# Mutations in a minibinder against 3-dehydroquinate dehydratase

The target is a bacterial 3-dehydroquinate dehydratase, an enzyme that converts 3-dehydroquinate to 3-dehydroshikimate. Its site comprises a β-strand, a neighboring helix and the surrounding loops.

Target sequence: MSEPVTDTTTRPRRILVLNGPNLDILGRRDPAQYGTVTLAELEAIVHTEAAVHELEADFRQTNREGELVEWLHEALDDFVAVVINPAAYAHTSIALHDAVEALSVPVVEVHLSNTWKREPFRHVDHVATAATAVIAGAGADGYRLAVAHVASLVADPTD

Starting binder: DDNLILKVFGEDDDDDDEPRYELIILDRQGNLLLDESGLTAEEVVARAAEAQRRAAARRRRRR

Predicted structure:
Amino acid sequence: MSEPVTDTTTRPRRILVLNGPNLDILGRRDPAQYGTVTLAELEAIVHTEAAVHELEADFRQTNREGELVEWLHEALDDFVAVVINPAAYAHTSIALHDAVEALSVPVVEVHLSNTWKREPFRHVDHVATAATAVIAGAGADGYRLAVAHVASLVADPTD
Amino acid sequence: DDNLILKVFGEDDDDDDEPRYELIILDRQGNLLLDESGLTAEEVVARAAEAQRRAAARRRRRR
């Protein structure tokens, strides 16, 4: 039963999708800033888009900075790319900057809102200086775009 | 490495059937490579992928 398909040796390549503090309470925050989307809805968007590109997404959330660092370290060996919404830690964390800089795989940072139109303390983004790309201000669709972009970066350019 | 900086912003427009985006692409030195508006999501990905391929090809040249 587990092997009637024609898949002989191919396994989906994996991407890591990380979410920082307070994203677990999306849908209960200011809708003018964040809309009405929930984290569960973002997760569904990510899995749907990853499947279009024959990728498997590992979607996680934590409020703890150190756990984000440890999860980024898993991408040294176990993932082909990272999508990260560091939330508030984007603006404060040299530790996340350094963890992202250590990776050899693409890293795409995402924010639901345009952080450069908000408070001045959000205009500094330490993760962005190490990331491959930053997507901001596209709402929930930003996650879909981020997954599509990492898929394009890791696509096999030749047979 | 040959990474580029991509910034993608949703646009306020009246075309409510399909969202549109502005894509801004910078090289690692901060030079503007692309600033294009009115793009669909598919066009954003295509432009970004093409820019990454061009950056990779340029780095392989030595003369």

The first strand of the 63-residue binder pairs with target V134 and A136, while its helix lies against the target helix bearing A148 and L153. Residues numbered above 100 always belong to the target. All structures and binding outcomes are computational predictions, and none has been measured. Each variant is built from and compared with the working design, the best one so far.

## N3->R, A41->F and V44->L

Binder loop residue N3 rests against target T132. In the binder helix, A41 grazes R144 and L145, and V44 has no steady contact. When these mutations are introduced, the predicted complex is tighter, and all three are kept.

R3 hydrogen-bonds to the backbone of A130 and A131, F41 covers R144, L145 and A148, and L44 meets L145. Binder Q52 also gains a hydrogen bond to H149. The larger hydrophobic side chains plausibly bury more of the target helix, although no mutation is tested alone.

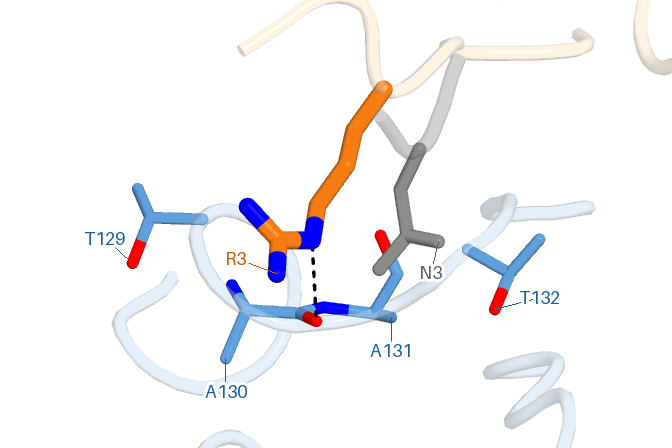
N3->R near target T129 to T132, with the old binder laid onto the new pose, the old side chain gray, the new one orange and target residues blue. Throughout, dashed lines are the polar contacts of just the one model drawn; the description keeps to bonds found in a majority of the models.

## G10->L and Q52->K

Binder strand residue G10 has no steady contact, whereas helix residue Q52 hydrogen-bonds to H149 and the T132 backbone and lies against L153. Given these mutations, the model expects greatly diminished binding, and neither is kept. The variant cannot be placed reliably, so contacts do not reveal the cause.

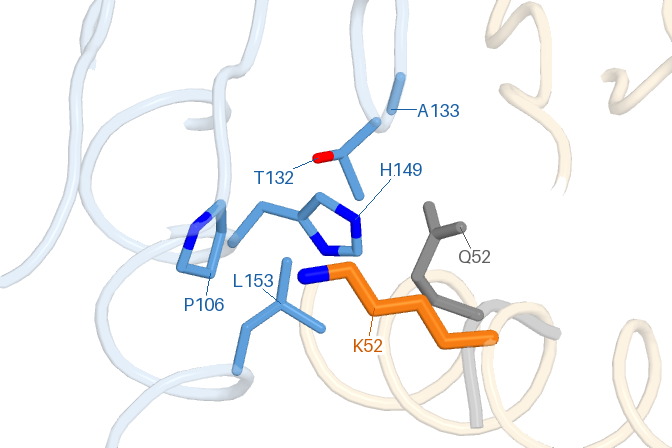
Q52->K laid onto the earlier pose, near target T132, H149 and L153.

## G10->L and A56->R

Neither G10 nor binder helix residue A56 consistently touches the target. This variant should, by prediction, bind more tightly, and it becomes the working design. L10 makes no steady contact, R56 brushes P106 and L153, and R3 stops packing against A130. These small changes hardly explain the gain, but the tolerance of L10 casts suspicion on K52 in the preceding variant.

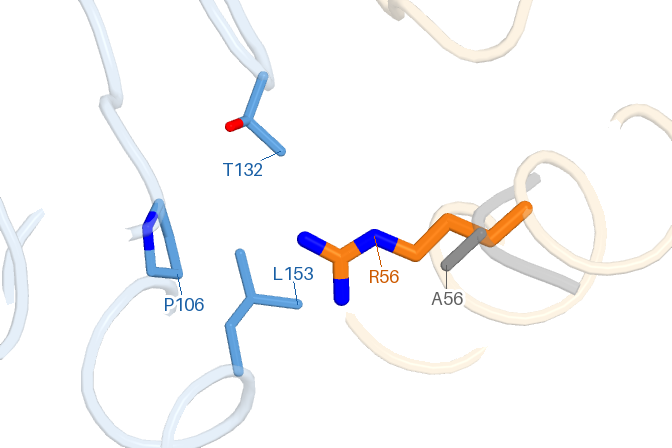
A56->R beside target P106, T132 and L153.

## R3->F, A49->N and R56->S

Binder R3 now hydrogen-bonds to the T129 backbone and lies against T129 and A131. On the binder helix, A49 grazes H149 and S152, and R56 brushes P106 and L153. The model suggests that the mutations leave affinity far lower, and they are dropped.

F3 rests on A128 and A131, N49 hydrogen-bonds to H149 and S152, and S56 loses contact. The phenyl ring cannot replace arginine's hydrogen bond, which may contribute to the loss.

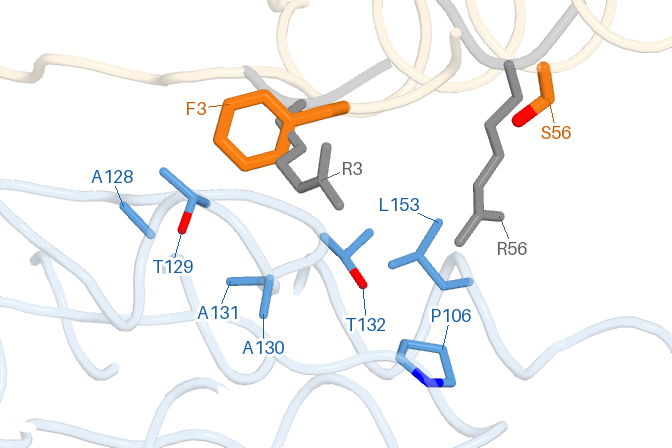
R3->F and R56->S with target P106, A128 to T132 and L153.

## F9->Q and Q52->K

Binder strand residue F9 lightly touches N114 and G137, while Q52 sits among T132, H149 and L153, hydrogen-bonded to the histidine. Predicted binding goes down sharply with this pair, and the working design stands.

Q9 keeps the same light contacts, but K52 retains only L153. A new salt bridge from binder R56 to D156 apparently cannot offset what position 52 loses.

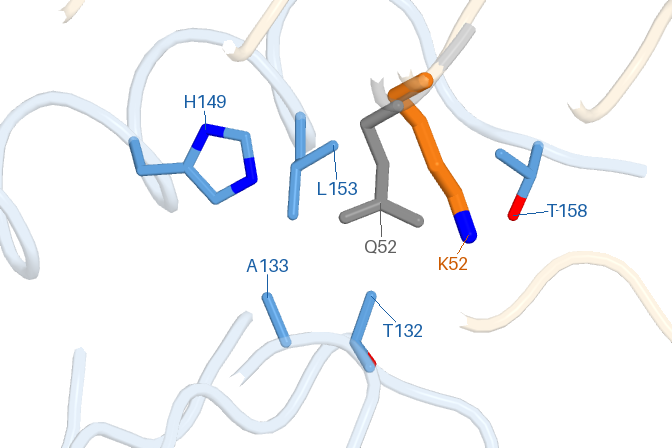
Q52->K with target T132, H149, L153 and T158.

## K7->E and Q52->K

Binder strand residue K7 lies against W116, and Q52 holds its hydrogen bond to H149. When both are mutated, the modelled complex is much weaker, and the pair is discarded. No dependable pose emerges, though the recurrence of K52 in large losses suggests a common cause.

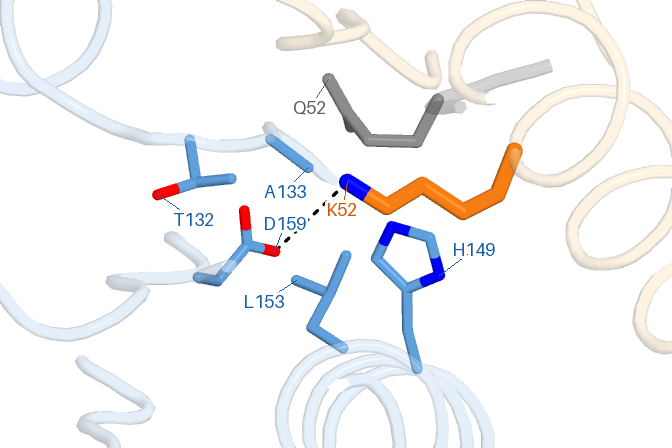
Q52->K with target T132, H149, L153 and D159.

## L4->Y and A49->S

Binder L4 pairs through its backbone with target V134, and A49 skims H149 and S152. Given these mutations, the model expects diminished binding, so neither is retained.

Y4 hydrogen-bonds to H149 and S49 to S152, while binder Q52 loses its bond to H149 and R56 picks up D159. The tyrosine may compete with glutamine for the histidine.

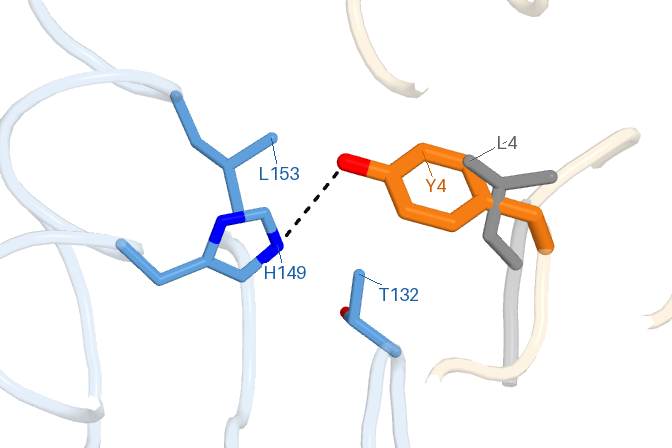
L4->Y near target T132, H149 and L153, with the old binder laid onto the new pose.

## F9->Q and V45->A

Binder F9 has marginal contact with N114 and G137, and helix residue V45 presses on A148. This variant is predicted to bind more tightly than the working design and replaces it.

Q9 just reaches G137, and A45 lightly touches L145 and A148. A smaller side chain may let the helices settle together, or glutamine may better suit a largely unburied position, but the effects are not separated.

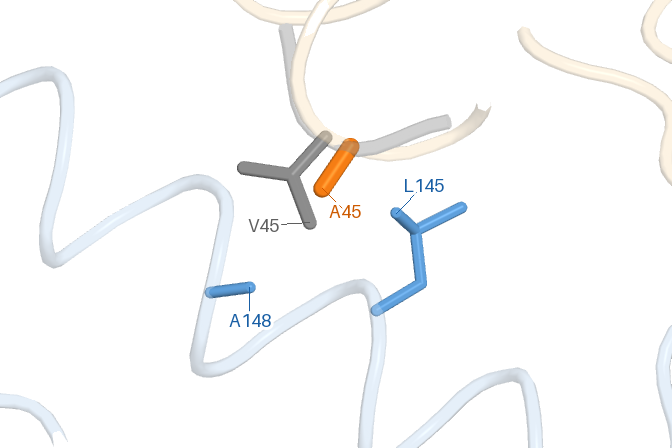
V45->A opposite target L145 and A148.

## K7->E

Binder K7 rests against W116 in a target loop. The model suggests that this mutation leaves affinity higher than before, and it is carried forward. E7 hydrogen-bonds to N114, whose amide is a suitable donor for a carboxylate. The gain belongs to this single mutation and probably reflects that new bond.

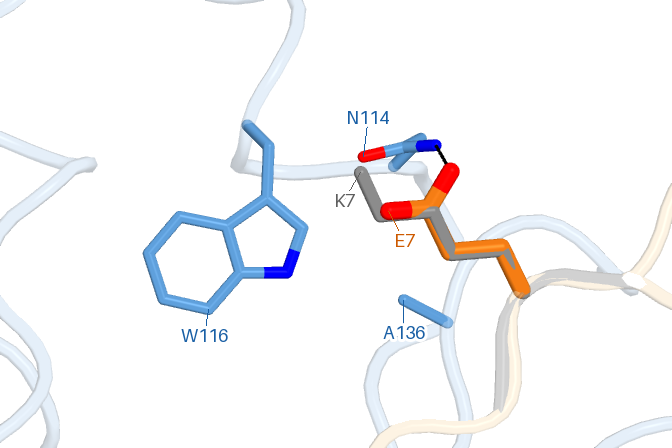
K7->E beside target N114, W116 and A136.

## I5->F and L23->Q

Binder I5 grazes W116 and V134, while L23, on the second strand, has no steady target contact. Computed binding falls steeply with this pair, which is set aside. The binder has no reliable placement. Phenylalanine might crowd the strand pairing, or glutamine might destabilize the binder's own fold.

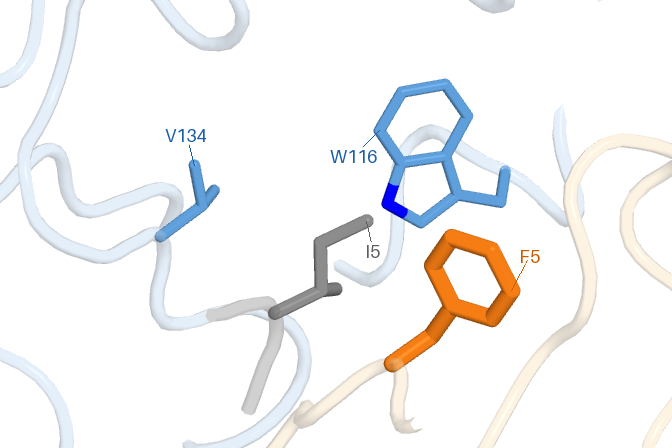
I5->F laid onto the earlier pose, near target W116 and V134.

## I5->F and Q52->K

Binder I5 only skims W116 and V134, whereas Q52 bonds to H149 and contacts L153. When the two mutations are introduced, the predicted complex is far weaker, and neither is kept. The pose is uncertain, and since both mutations appear in earlier losses, either could contribute.

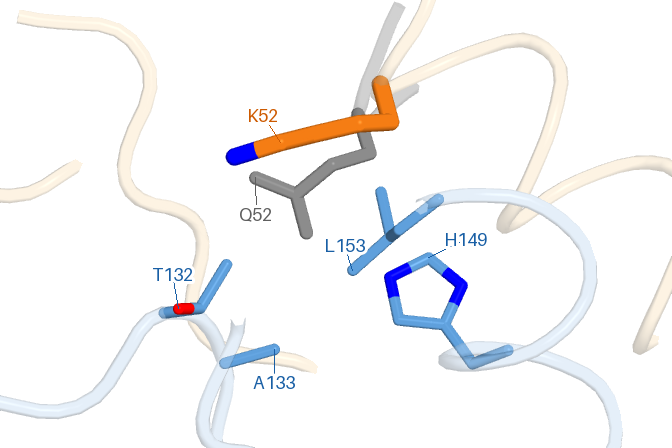
Q52->K near target T132, A133, H149 and L153.

## Q52->K

Binder Q52 lies against H149 and L153, hydrogen-bonding to the former. Given lysine here alone, the model expects severely diminished binding, so glutamine stays.

No trustworthy pose results. Glutamine's neutral amide can donate or accept a hydrogen bond, whereas lysine only donates and brings a charge that may be costly to bury. This mutation could account for the losses in every earlier variant containing it.

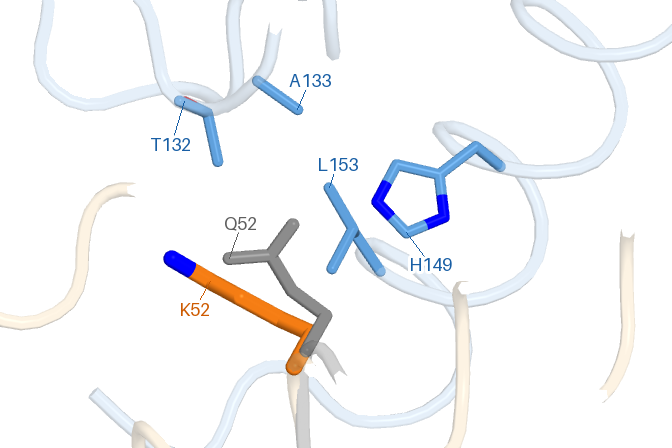
Q52->K alongside target T132, A133, H149 and L153.

## D12->A

D12 sits in an acidic binder loop without lasting target contact. The variant is expected to bind about as well as the working design, which is left unchanged. A12 also stays clear of the target, consistent with a position that matters little to the interface.

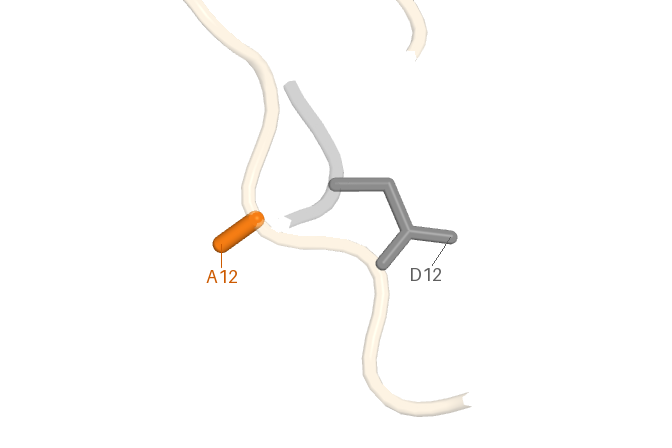
D12->A, with no target residue close enough to be drawn.

## A48->L and R58->A

In the binder helix, A48 just reaches H149, and R58 has no steady contact. The model suggests that these mutations leave affinity much lower, and both are dropped.

L48 presses against L145 and H149, A58 remains out of contact, and binder R56 loses T158. Despite its added contact, leucine may wedge the helices apart, although an effect of A58 is not excluded.

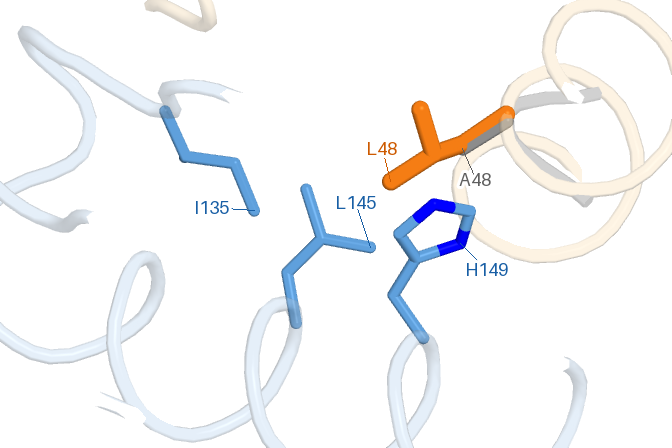
A48->L facing target I135, L145 and H149.

## D1->N, P19->K and A48->L

Binder loop residues D1 and P19 make no steady contact, and A48 grazes H149. Predicted binding drops markedly with this set, so the working design is retained.

N1 stays free, K19 forms a salt bridge with D141, and L48 contacts I135, L145 and H149. Binder Q9 gains a hydrogen bond to K117, but L6 loses its packing against I135 and R56 loses T158. A second large loss with different companions strengthens the inference that leucine is too bulky at position 48.

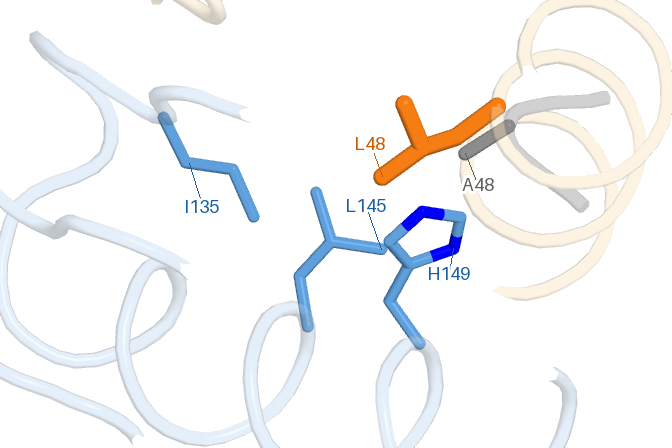
A48->L among target I135, L145 and H149.

## R3->K, L6->W and R56->Q

Binder R3 and R56 hydrogen-bond to the backbones of T129 and D156, respectively. L6 pairs with V134 and A136 and lies against I135. When these mutations are introduced, the computed complex is far weaker, and none is kept. Without a credible pose the cause is unresolved, but tryptophan may overfill the space beside I135, and the arginines' bonds may be lost.

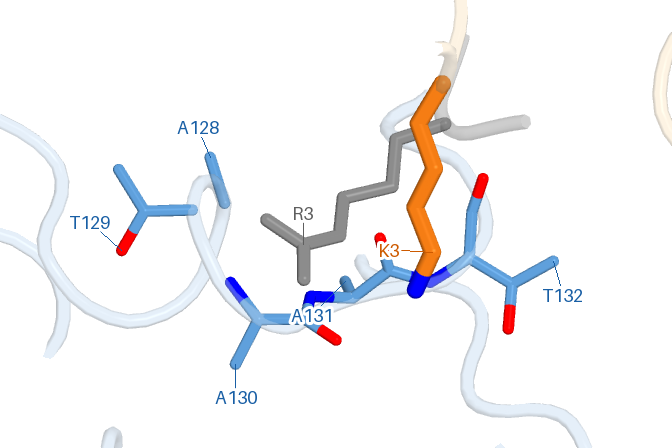
R3->K laid onto the earlier pose, near target A128 to T132.

## The final design and the target's preferences

The best design overall is the K7->E variant, which also carries N3->R, F9->Q, G10->L, A41->F, V44->L, V45->A and A56->R. It is predicted to bind far better than the starting binder, with a confidently modelled interface.

Final binder: DDRLILEVQLEDDDDDDEPRYELIILDRQGNLLLDESGLTFEELAARAAEAQRRARARRRRRR

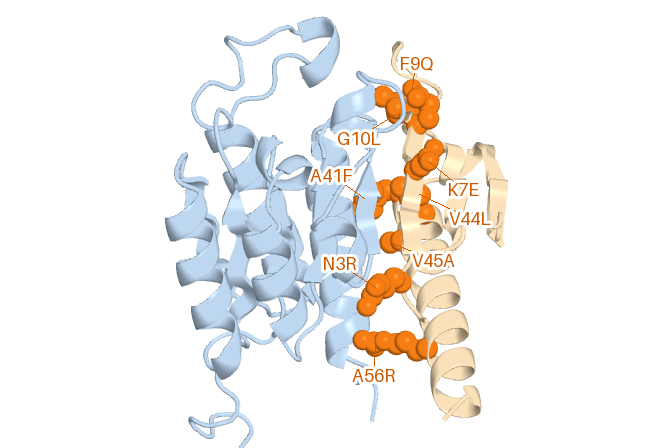
The final complex, with the target pale blue, the binder pale orange and side chains that differ from the start as orange spheres.

The predictions favor a binder strand whose backbone at L4, L6 and V8 pairs with target T132, V134 and A136, with L6 against I135 and glutamate at position 7 bonding to N114. Against the target helix, they favor large hydrophobic side chains at binder positions 41 and 44 over L145, small ones at 45 and 48, and glutamine at 52 to engage H149 and L153. Polar contacts complete the modelled interface: binder Y21 bonds to D141, E42 forms a salt bridge with R144, and R3 and R56 reach the backbone of target loops. Among these preferences, only E7 and Q52 are supported by single mutations.

The predictions argue most clearly against lysine at binder position 52, followed by leucine at 48. Aromatic replacements at positions 3 to 6, polar residues at 49 and joint replacement of R3 and R56 also accompany weaker predicted binding, though only in combined variants. Extra contacts appear to offer little when they come at the expense of the packing against I135 or the bond between Q52 and H149.